# Changing a minibinder against a helix-turn-helix transcriptional regulator

The target is a helix-turn-helix transcriptional regulator from *Eisenbergiella tayi*, or possibly one domain of it.

Target sequence: MTAMKPPSDEAMAFHLASLFFSILSTLFAQNRLLPSAPDQHALCIRYVKQSIRYMYLHLDEKLSVPLLADTAGLSEGYYTRLFKKYTHTSPARFLSDLKLETACTCLASGLTVTEAAQKVGIDNISHFIRLFKQKYGITPKTYQHSYCFNNNPPQN

Starting binder: SMAERILRSIIRTIESERFRRAFRERLALADPATRRRTRRQLREFSRGLRAYLRAVARRDPESGRLGREAYRLGKALNRSLEAISN

In silico complex, binder last:
């Protein structure tokens, strides 16, 4: 008496058909995470790079996440998810950090606190001072007066 | 046979422009290394299916092994395609 027979070629062909249906289902499934089908990853990376370049070139303007998303032709939610995906930080945090780092350069070069805030597109001076102190632990005025100390501190 | 008809249908579908377009569109969502690997997997699956079809048509005793190999290659391809969507 023979042992159990291996699956017939008809049984295997049905297994392959079932598997191939899964492949078709995956290929024709609608993925709604990206705005267009071909070259989506390349386009997404370009959008993020162009957005960062735009921030850098237009920092003295009143930039906001809604404005940046609109400039890229994307919804704010989608823009934010895309930006986080490729930079690992939110566009709002990235922009705030860029403004405050640029403000440090402005203060070190001799601009007033008001002038530094204007250079980085922050009209509310009290808000600027608060954000700056949150990030650096001291006020912009204190930072400017201790610039030599901060640039030549014992810390490396 | 039924097996032969099924296998020819799968192969014909893989060779169609509609399938190839959908495949290219899916791969556009992936990084270049993943795209290269997944294209290779489709070629391997296609070759495995054709080898299996030939074995079935000739009533070759190796058809069982070739069928299992084709199935393994198809599973690898499917896993790669699913990973792109996530």
């Amino acid at each position: 008496m023979t042992a159990m027979k291996p699956p017939s070629d008809e049984a295997m062909a049905f297994h392959l058909a079932s598997l191939f249906f899964s492949i078709l289902s995956t290929l024709f499934a609608q993925n709604r995470l990206l705005p267009s089908a071909p070259d989506q990853h390349a386009l997404c990376i370009r959008y993020v790079k162009q957005s960062i370049r735009y921030m850098y070139l237009h920092l003295d303007e009143k930039l906001s996440v809604p404005l940046l998303a609109d400039t890229a032709g994307l919804s704010e939610g989608y823009y934010t998810r895309l930006f986080k995906k490729y930079t690992h930080t939110s566009p709002a945090r990235f922009l705030s950090d860029l403004k405050l780092e640029t403000a440090c350069t402005c203060l070190a070069s001799g601009l007033t606190v008001t002038e530094a805030a204007q250079k980085v597109g922050i009209d509310n001076i009290s808000h600027f001072i608060r954000l700056f102190k949150q990030k650096y632990g001291i006020t912009p005025k204190t930072y400017q007066h201790s610039y030599c100390f901060n640039n030549n501190p014992p810390q490396n | 046979s039924m097996a032969e008809r099924i296998l020819r249908s799968i192969i014909r579908t893989i060779e169609s422009e509609r399938f190839r377009r959908a495949f290219r569109e899916r791969l556009a969502l992936a990084d270049p290394a993943t795209r290269r690997r997944t294209r290779r997997q489709l070629r391997e699956f296609s070759r495995g299916l054709r080898a299996y079809l030939r074995a079935v048509a000739r009533r070759d005793p190796e058809s069982g092994r070739l069928g299992r190999e084709a199935y393994r290659l198809g599973k690898a391809l499917n896993r790669s395609l699913e990973a792109i969507s996530n």

All structures and effects described here are computed predictions, and none has been checked by experiment.

## R to H at position 47, K to E at position 75

This mutant is predicted to be neutral, so the starting binder remains the reference. Binder position 47 has no stable contact with either side chain. In helix 4, E75 lies against target L19 as K75 did, although the overall pose shifts. That contact may depend more on the side chain's carbon stem than on its charge.

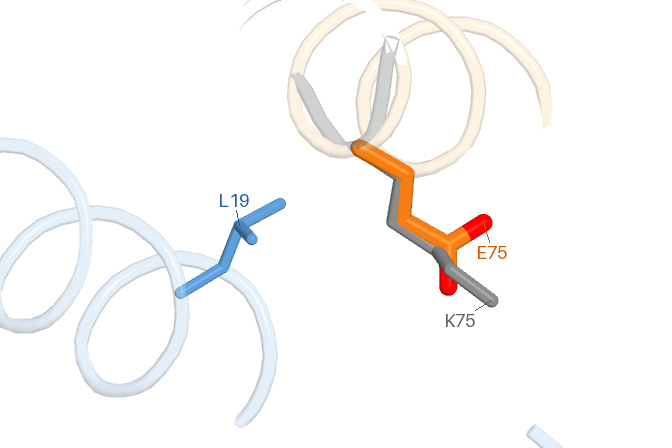
K to E at position 75 beside target L19, with the old side chain in gray, the new one in orange and the target in blue. These views use one predicted model apiece and draw its polar contacts as dashes; the discussion ignores those that don't recur across predictions.

## F to D at position 19, Y to F at position 52, G to E at position 64

These changes are computed to be unfavorable. In binder helix 2, F19 nestles among target F20, I23, L24 and L27. D19 leaves that patch to touch target F28 and hydrogen bond to H41. Binder F52 keeps the tyrosine's packing but lacks the hydroxyl that bonds to target D9, while position 64 only grazes D9 either way. Lost nonpolar packing and the lost bond are both plausible costs.

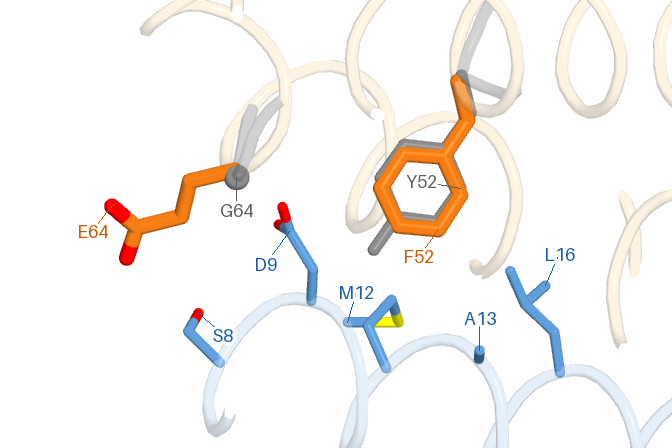
Y to F at position 52 and G to E at position 64, near target D9, M12 and L16.

## R to N at position 20, R to E at position 26, L to F at position 29

This mutant comes out ahead in the prediction and becomes the reference. In a binder loop, L29 has no stable contact, whereas F29 settles against target I45, V48, K49 and Y86, a largely nonpolar surface that suits an aromatic ring. Binder E26 trades a hydrogen bond to the backbone of target T26 for a salt bridge with R32. Position 20 stays out of contact.

The pose also shifts, bringing binder R21 and R24 onto target Y56 and pairing binder E25 with target R53. The benefit may come from this broader interface, but no single change can be credited.

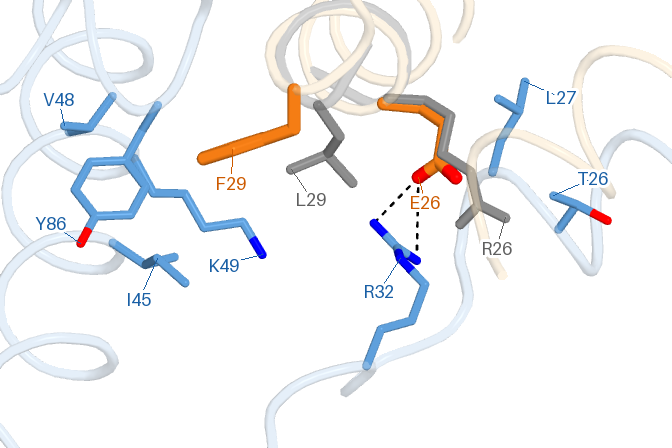
L to F at position 29 and R to E at position 26, with target L27, R32, I45, V48, K49 and Y86.

## E to A at position 25, L to F at position 49

The pair is predicted to be deleterious. Binder A25 still touches target R53 and Y56, but loses the salt bridge to the former and a backbone hydrogen bond to the latter. In helix 3, F49 meets target L16 as the leucine did, while binder I10 loses L16 and binder F23 loses target L27. Missing polar contacts or crowding by the larger ring could be responsible.

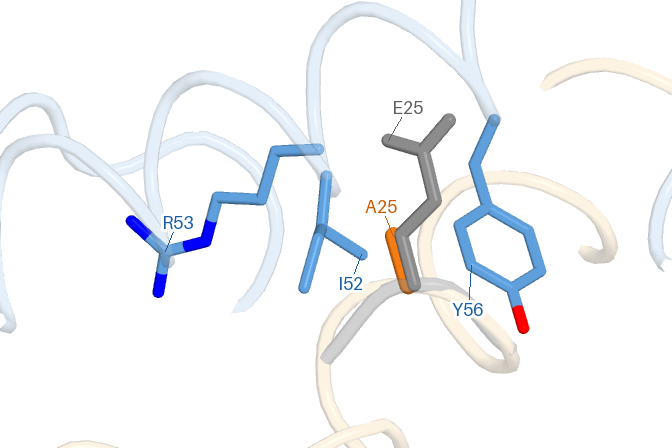
E to A at position 25, beside target I52, R53 and Y56.

## T to F at position 13, R to V at position 68, S to A at position 85

This mutant ranks about level with the reference and is not kept. In binder helix 1, F13 extends the threonine's contact with target F20 to L24 and F28. Binder V68 remains marginal, and A85 rests against target R32. The added packing brings no net predicted gain, for reasons the contacts do not reveal.

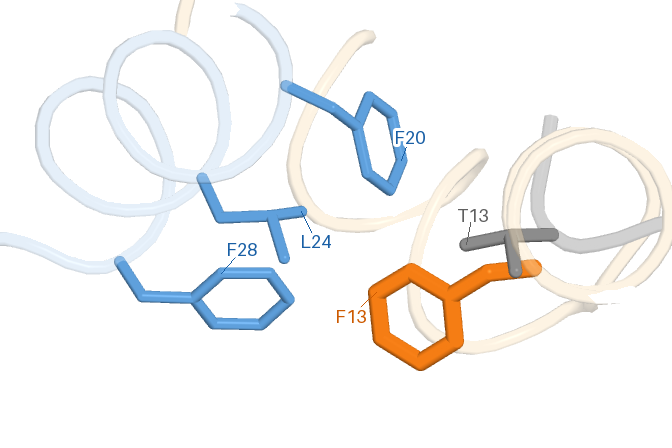
T to F at position 13, with target F20, L24 and F28.

## F to L at position 23, R to K at position 35, G to K at position 74

The result is a far poorer predicted binder. It cannot be placed reliably on the target, so only the reference offers clues. There, binder F23 touches target L27, and binder R35 hydrogen bonds to target T89 and the backbone of T87, an arrangement lysine may not reproduce. Binder G74 skims target L19 and I23, where a long, charged side chain might not fit.

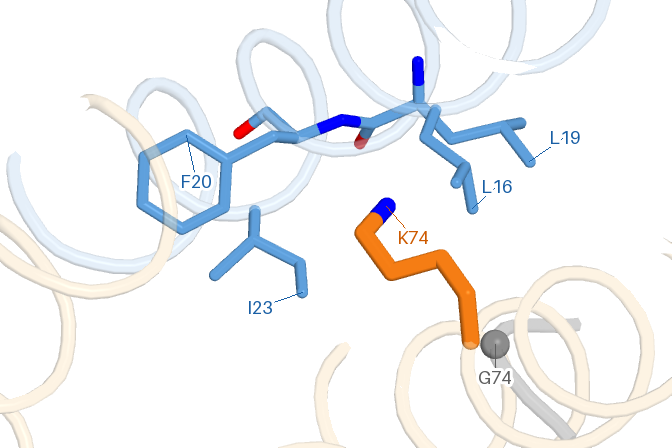
G to K at position 74, near target L16, L19, F20 and I23.

## R to L at position 21, R to L at position 39

These changes are computed to be strongly favorable, and the mutant becomes the reference. Binder R21 touches target Y56, while L21 lies against both Y56 and R53. Leucine can cover the ring and the arginine's stem without placing another positive charge beside R53, which may explain the gain.

In helix 3, L39 stays against target E101 but gives up the arginine's salt bridge. Elsewhere, binder E17, N20 and R35 gain contacts with target L57, Y56 and F94, respectively. The two leucines arrive together, so their shares are unknown.

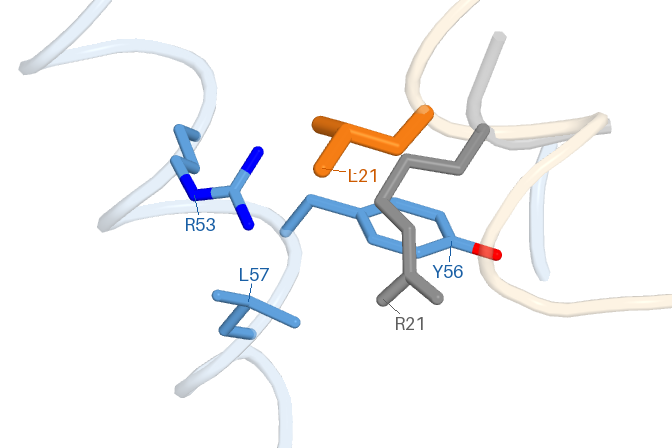
R to L at position 21, with target R53, Y56 and L57.

## L to V at position 21, R to A at position 24, F to L at position 29

This mutant falls far behind in the prediction. All three binder side chains shrink. V21 still touches target R53 and Y56, but A24 loses the arginine's reach to target Y56 and L98. L29 keeps target I45 and K49 while letting go of V48 and Y86. Thinner coverage of this face is a likely cause.

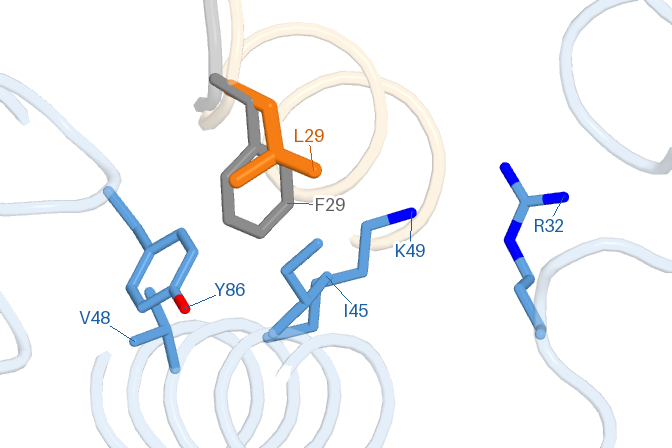
F to L at position 29, with target I45, V48, K49 and Y86.

## Y to W at position 52, L to I at position 77, S to D at position 85

The combination is predicted to be neutral, and the reference stands. Binder W52 preserves the hydrogen bond to target D9 and the packing with M12 and L16, suggesting that another aromatic donor can serve here. Around target L16, binder F45 gains contact as L49 and A70 lose it. Binder I77 loosens its contact with target I23, and D85 has no lasting partner.

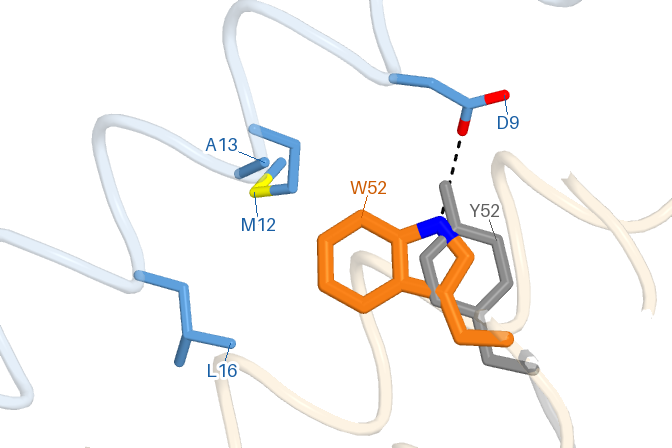
Y to W at position 52, with target D9, M12, A13 and L16.

## E to W at position 44, L to Q at position 81

This mutant ranks far worse, with no dependable bound structure. In the reference, binder E44 only brushes target P153, while L81 in helix 4 sits against target I23 and L27. A polar amide is a poor match for those hydrocarbon side chains, though the bulky tryptophan could also interfere.

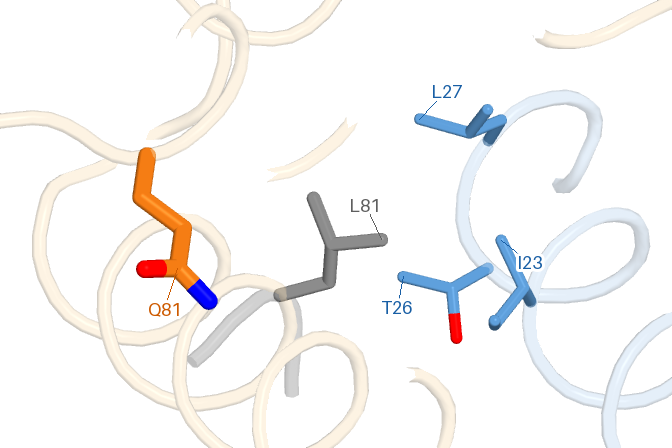
L to Q at position 81, laid onto the reference pose beside target I23, T26 and L27.

## L to V at position 21, R to E at position 54

The predicted effect is strongly deleterious. In binder helix 3, R54 hydrogen bonds to target N150 and the backbone of Y147, and touches C148. E54 keeps none of this, as might be expected when a donor becomes an acceptor. Binder R43 also loses target C104. V21 retains the leucine's partners, but may contribute to the loss too.

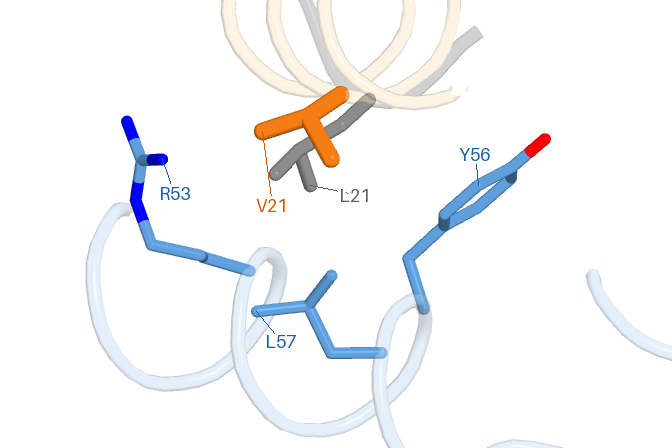
L to V at position 21, with target R53, Y56 and L57.

## R to K at position 18, R to W at position 47, R to M at position 50

These changes are computed to be highly unfavorable, and the binder's placement becomes uncertain. In the reference, binder R18 touches target F28. Binder R47 now lies along target S146, Y147 and P153 and bonds to the backbone of N150 and N151. Binder R50 touches target Y147 and bonds to the backbone of A108. Methionine cannot donate that bond, and tryptophan may fit poorly, but the effects cannot be separated.

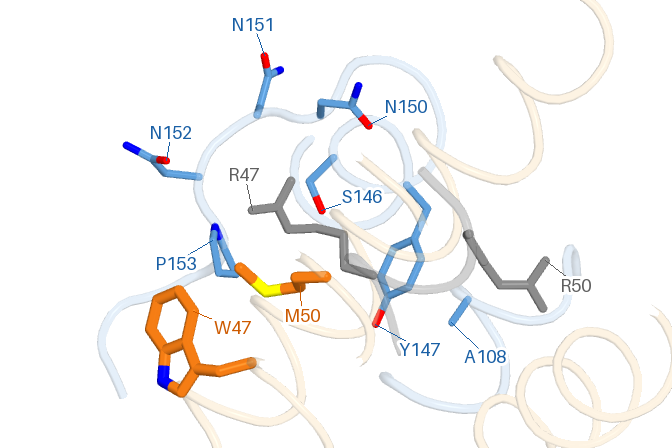
R to W at position 47 and R to M at position 50, laid onto the reference pose near target A108, Y147, N150 and N151.

## M to N at position 2, A to L at position 22, Y to D at position 52

This mutant is a much poorer predicted binder and yields no trustworthy complex. In the reference, binder M2 touches target F14, and binder A22 sits against target F28, perhaps with little room for leucine. Binder D52 would remove the ring covering target M12 and L16 and put a negative charge near D9, which makes it a chemically plausible culprit.

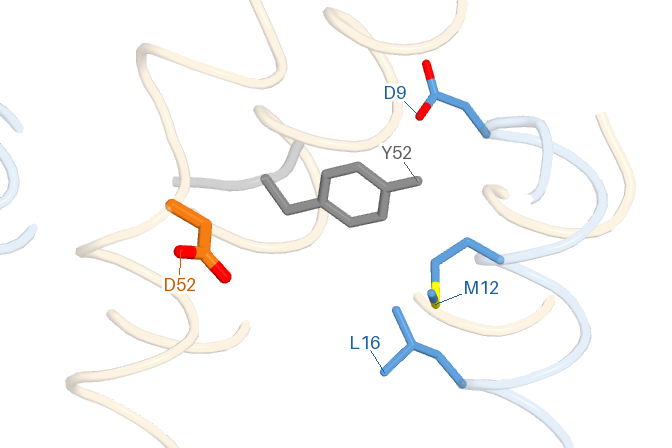
Y to D at position 52, laid onto the reference pose with target D9, M12 and L16.

## E to P at position 15, N to Y at position 20, I to L at position 84

The prediction puts this mutant behind the reference. Binder Y20 keeps target Y56 and adds a hydrogen bond to T102, while binder R24 leaves Y56 for a salt bridge with target E101. P15 has only a faint contact with target S109, and proline may distort the end of binder helix 1. Position 84 stays off the interface.

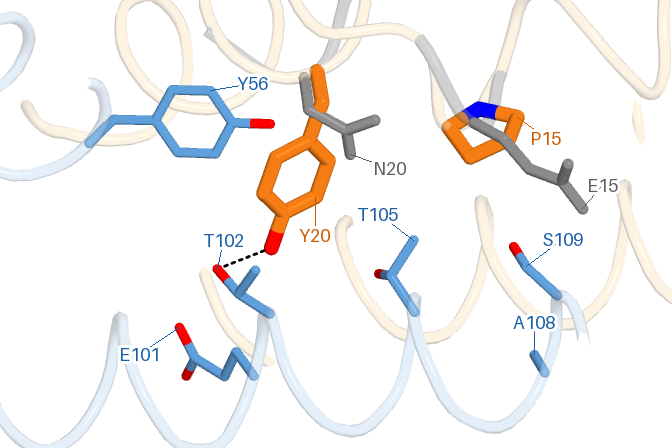
N to Y at position 20 and E to P at position 15, with target Y56, T102, T105 and S109.

## L to V at position 21, S to L at position 46, K to E at position 75

This mutant ranks much worse, and the contacts explain little. Binder V21 and E75 keep their partners, L46 drops a faint contact with target Y147, and binder R43 again loses target C104. Every mutant carrying V21 is predicted to fare far worse, so suspicion falls on valine, which is shorter than leucine and less suited to a helix. It is never tested alone, however.

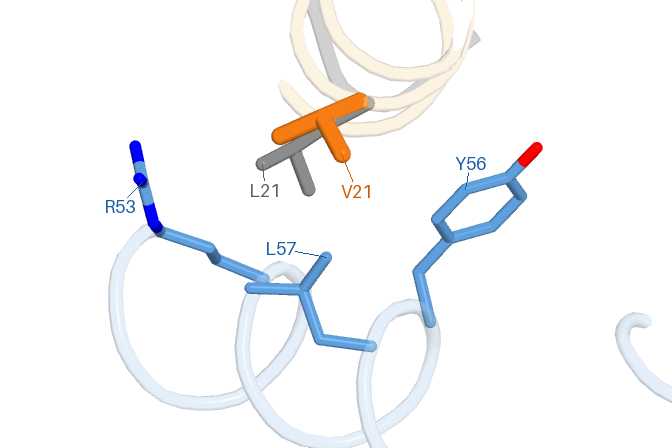
L to V at position 21, beside target R53, Y56 and L57.

## F to A at position 23, L to A at position 39, R to M at position 43

Together these changes are predicted to be deleterious. Binder A23 still reaches target L27, but A39 nearly loses target E101. Binder M43 keeps target C104 and Y136 while losing the salt bridge to E101, the packing with Y143 and hydrogen bonds involving Y147 and N156. Binder R24 pairs with E101 instead, leaving target Y56, and apparently does not make up the difference.

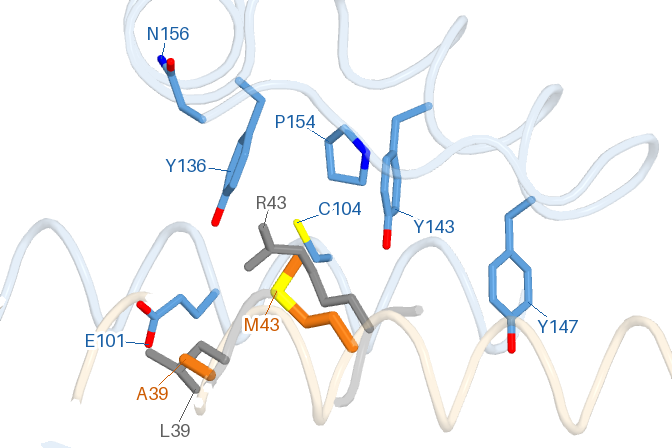
R to M at position 43 and L to A at position 39, with target E101, C104, Y136 and Y143.

## R to H at position 24, D to E at position 31, R to H at position 47

This mutant is a better predicted binder and becomes the reference. Binder H24 keeps target Y56 and L98 and adds E101, so a compact ring seems to suit the site. Loop position 31 only grazes target H88 either way. Binder H47 stays against target Y147 and bonds to the backbone of S146, giving up N150, N151 and P153. Its earlier neutral showing came when position 47 had no stable contact, so that result cannot settle which change helps here.

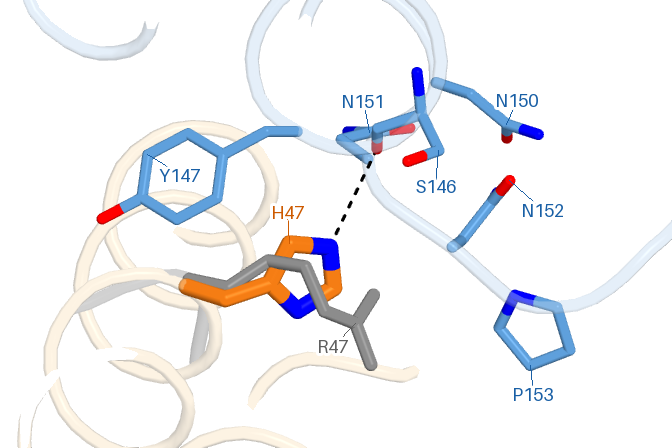
R to H at position 47, with target S146, Y147, N150, N151 and P153.

## The final design

The last reference is the best overall, ranking far better than the start with a confidently predicted interface. It carries forward N20, L21, H24, E26, F29, E31, L39 and H47.

Final binder: SMAERILRSIIRTIESERFNLAFHEELAFAEPATRRRTLRQLREFSHGLRAYLRAVARRDPESGRLGREAYRLGKALNRSLEAISN

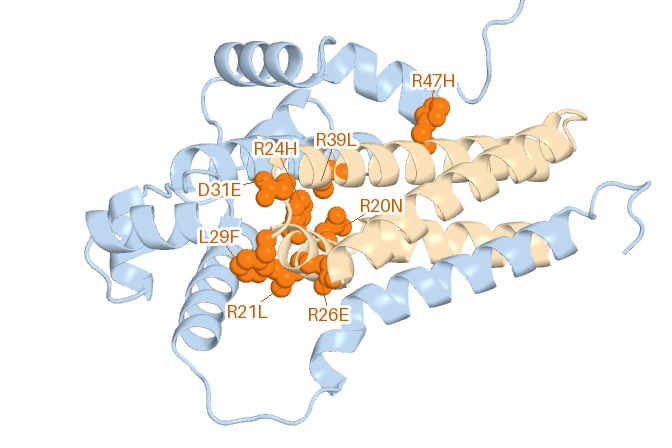
The final complex, with the target in pale blue, the binder in pale orange and the changed side chains as orange spheres.

## What the predictions favor against this target

Because the changes come in groups, each preference is an inference. The predictions favor nonpolar cover over target L16, F20, I23, L24 and L27, supplied by binder residues including I10, F19, L49 and L81. Binder position 52 suits an aromatic hydrogen bond donor, Y or W, facing target D9.

They also favor reaching further across the target, with binder F29 against target I45, V48, K49 and Y86, binder L21 against target R53 and Y56, and binder H24 against target Y56 and L98. Along binder helix 3, they favor keeping R35, R50 and R54 to bond with the target backbone and R43 to pair with target E101, while L39 and H47 are accommodated.

The changes to avoid on this evidence are polar side chains at binder positions 19 and 81, acids at 52 and 54, smaller residues at 21 and 29, and added bulk at the close approaches of 22 and 74.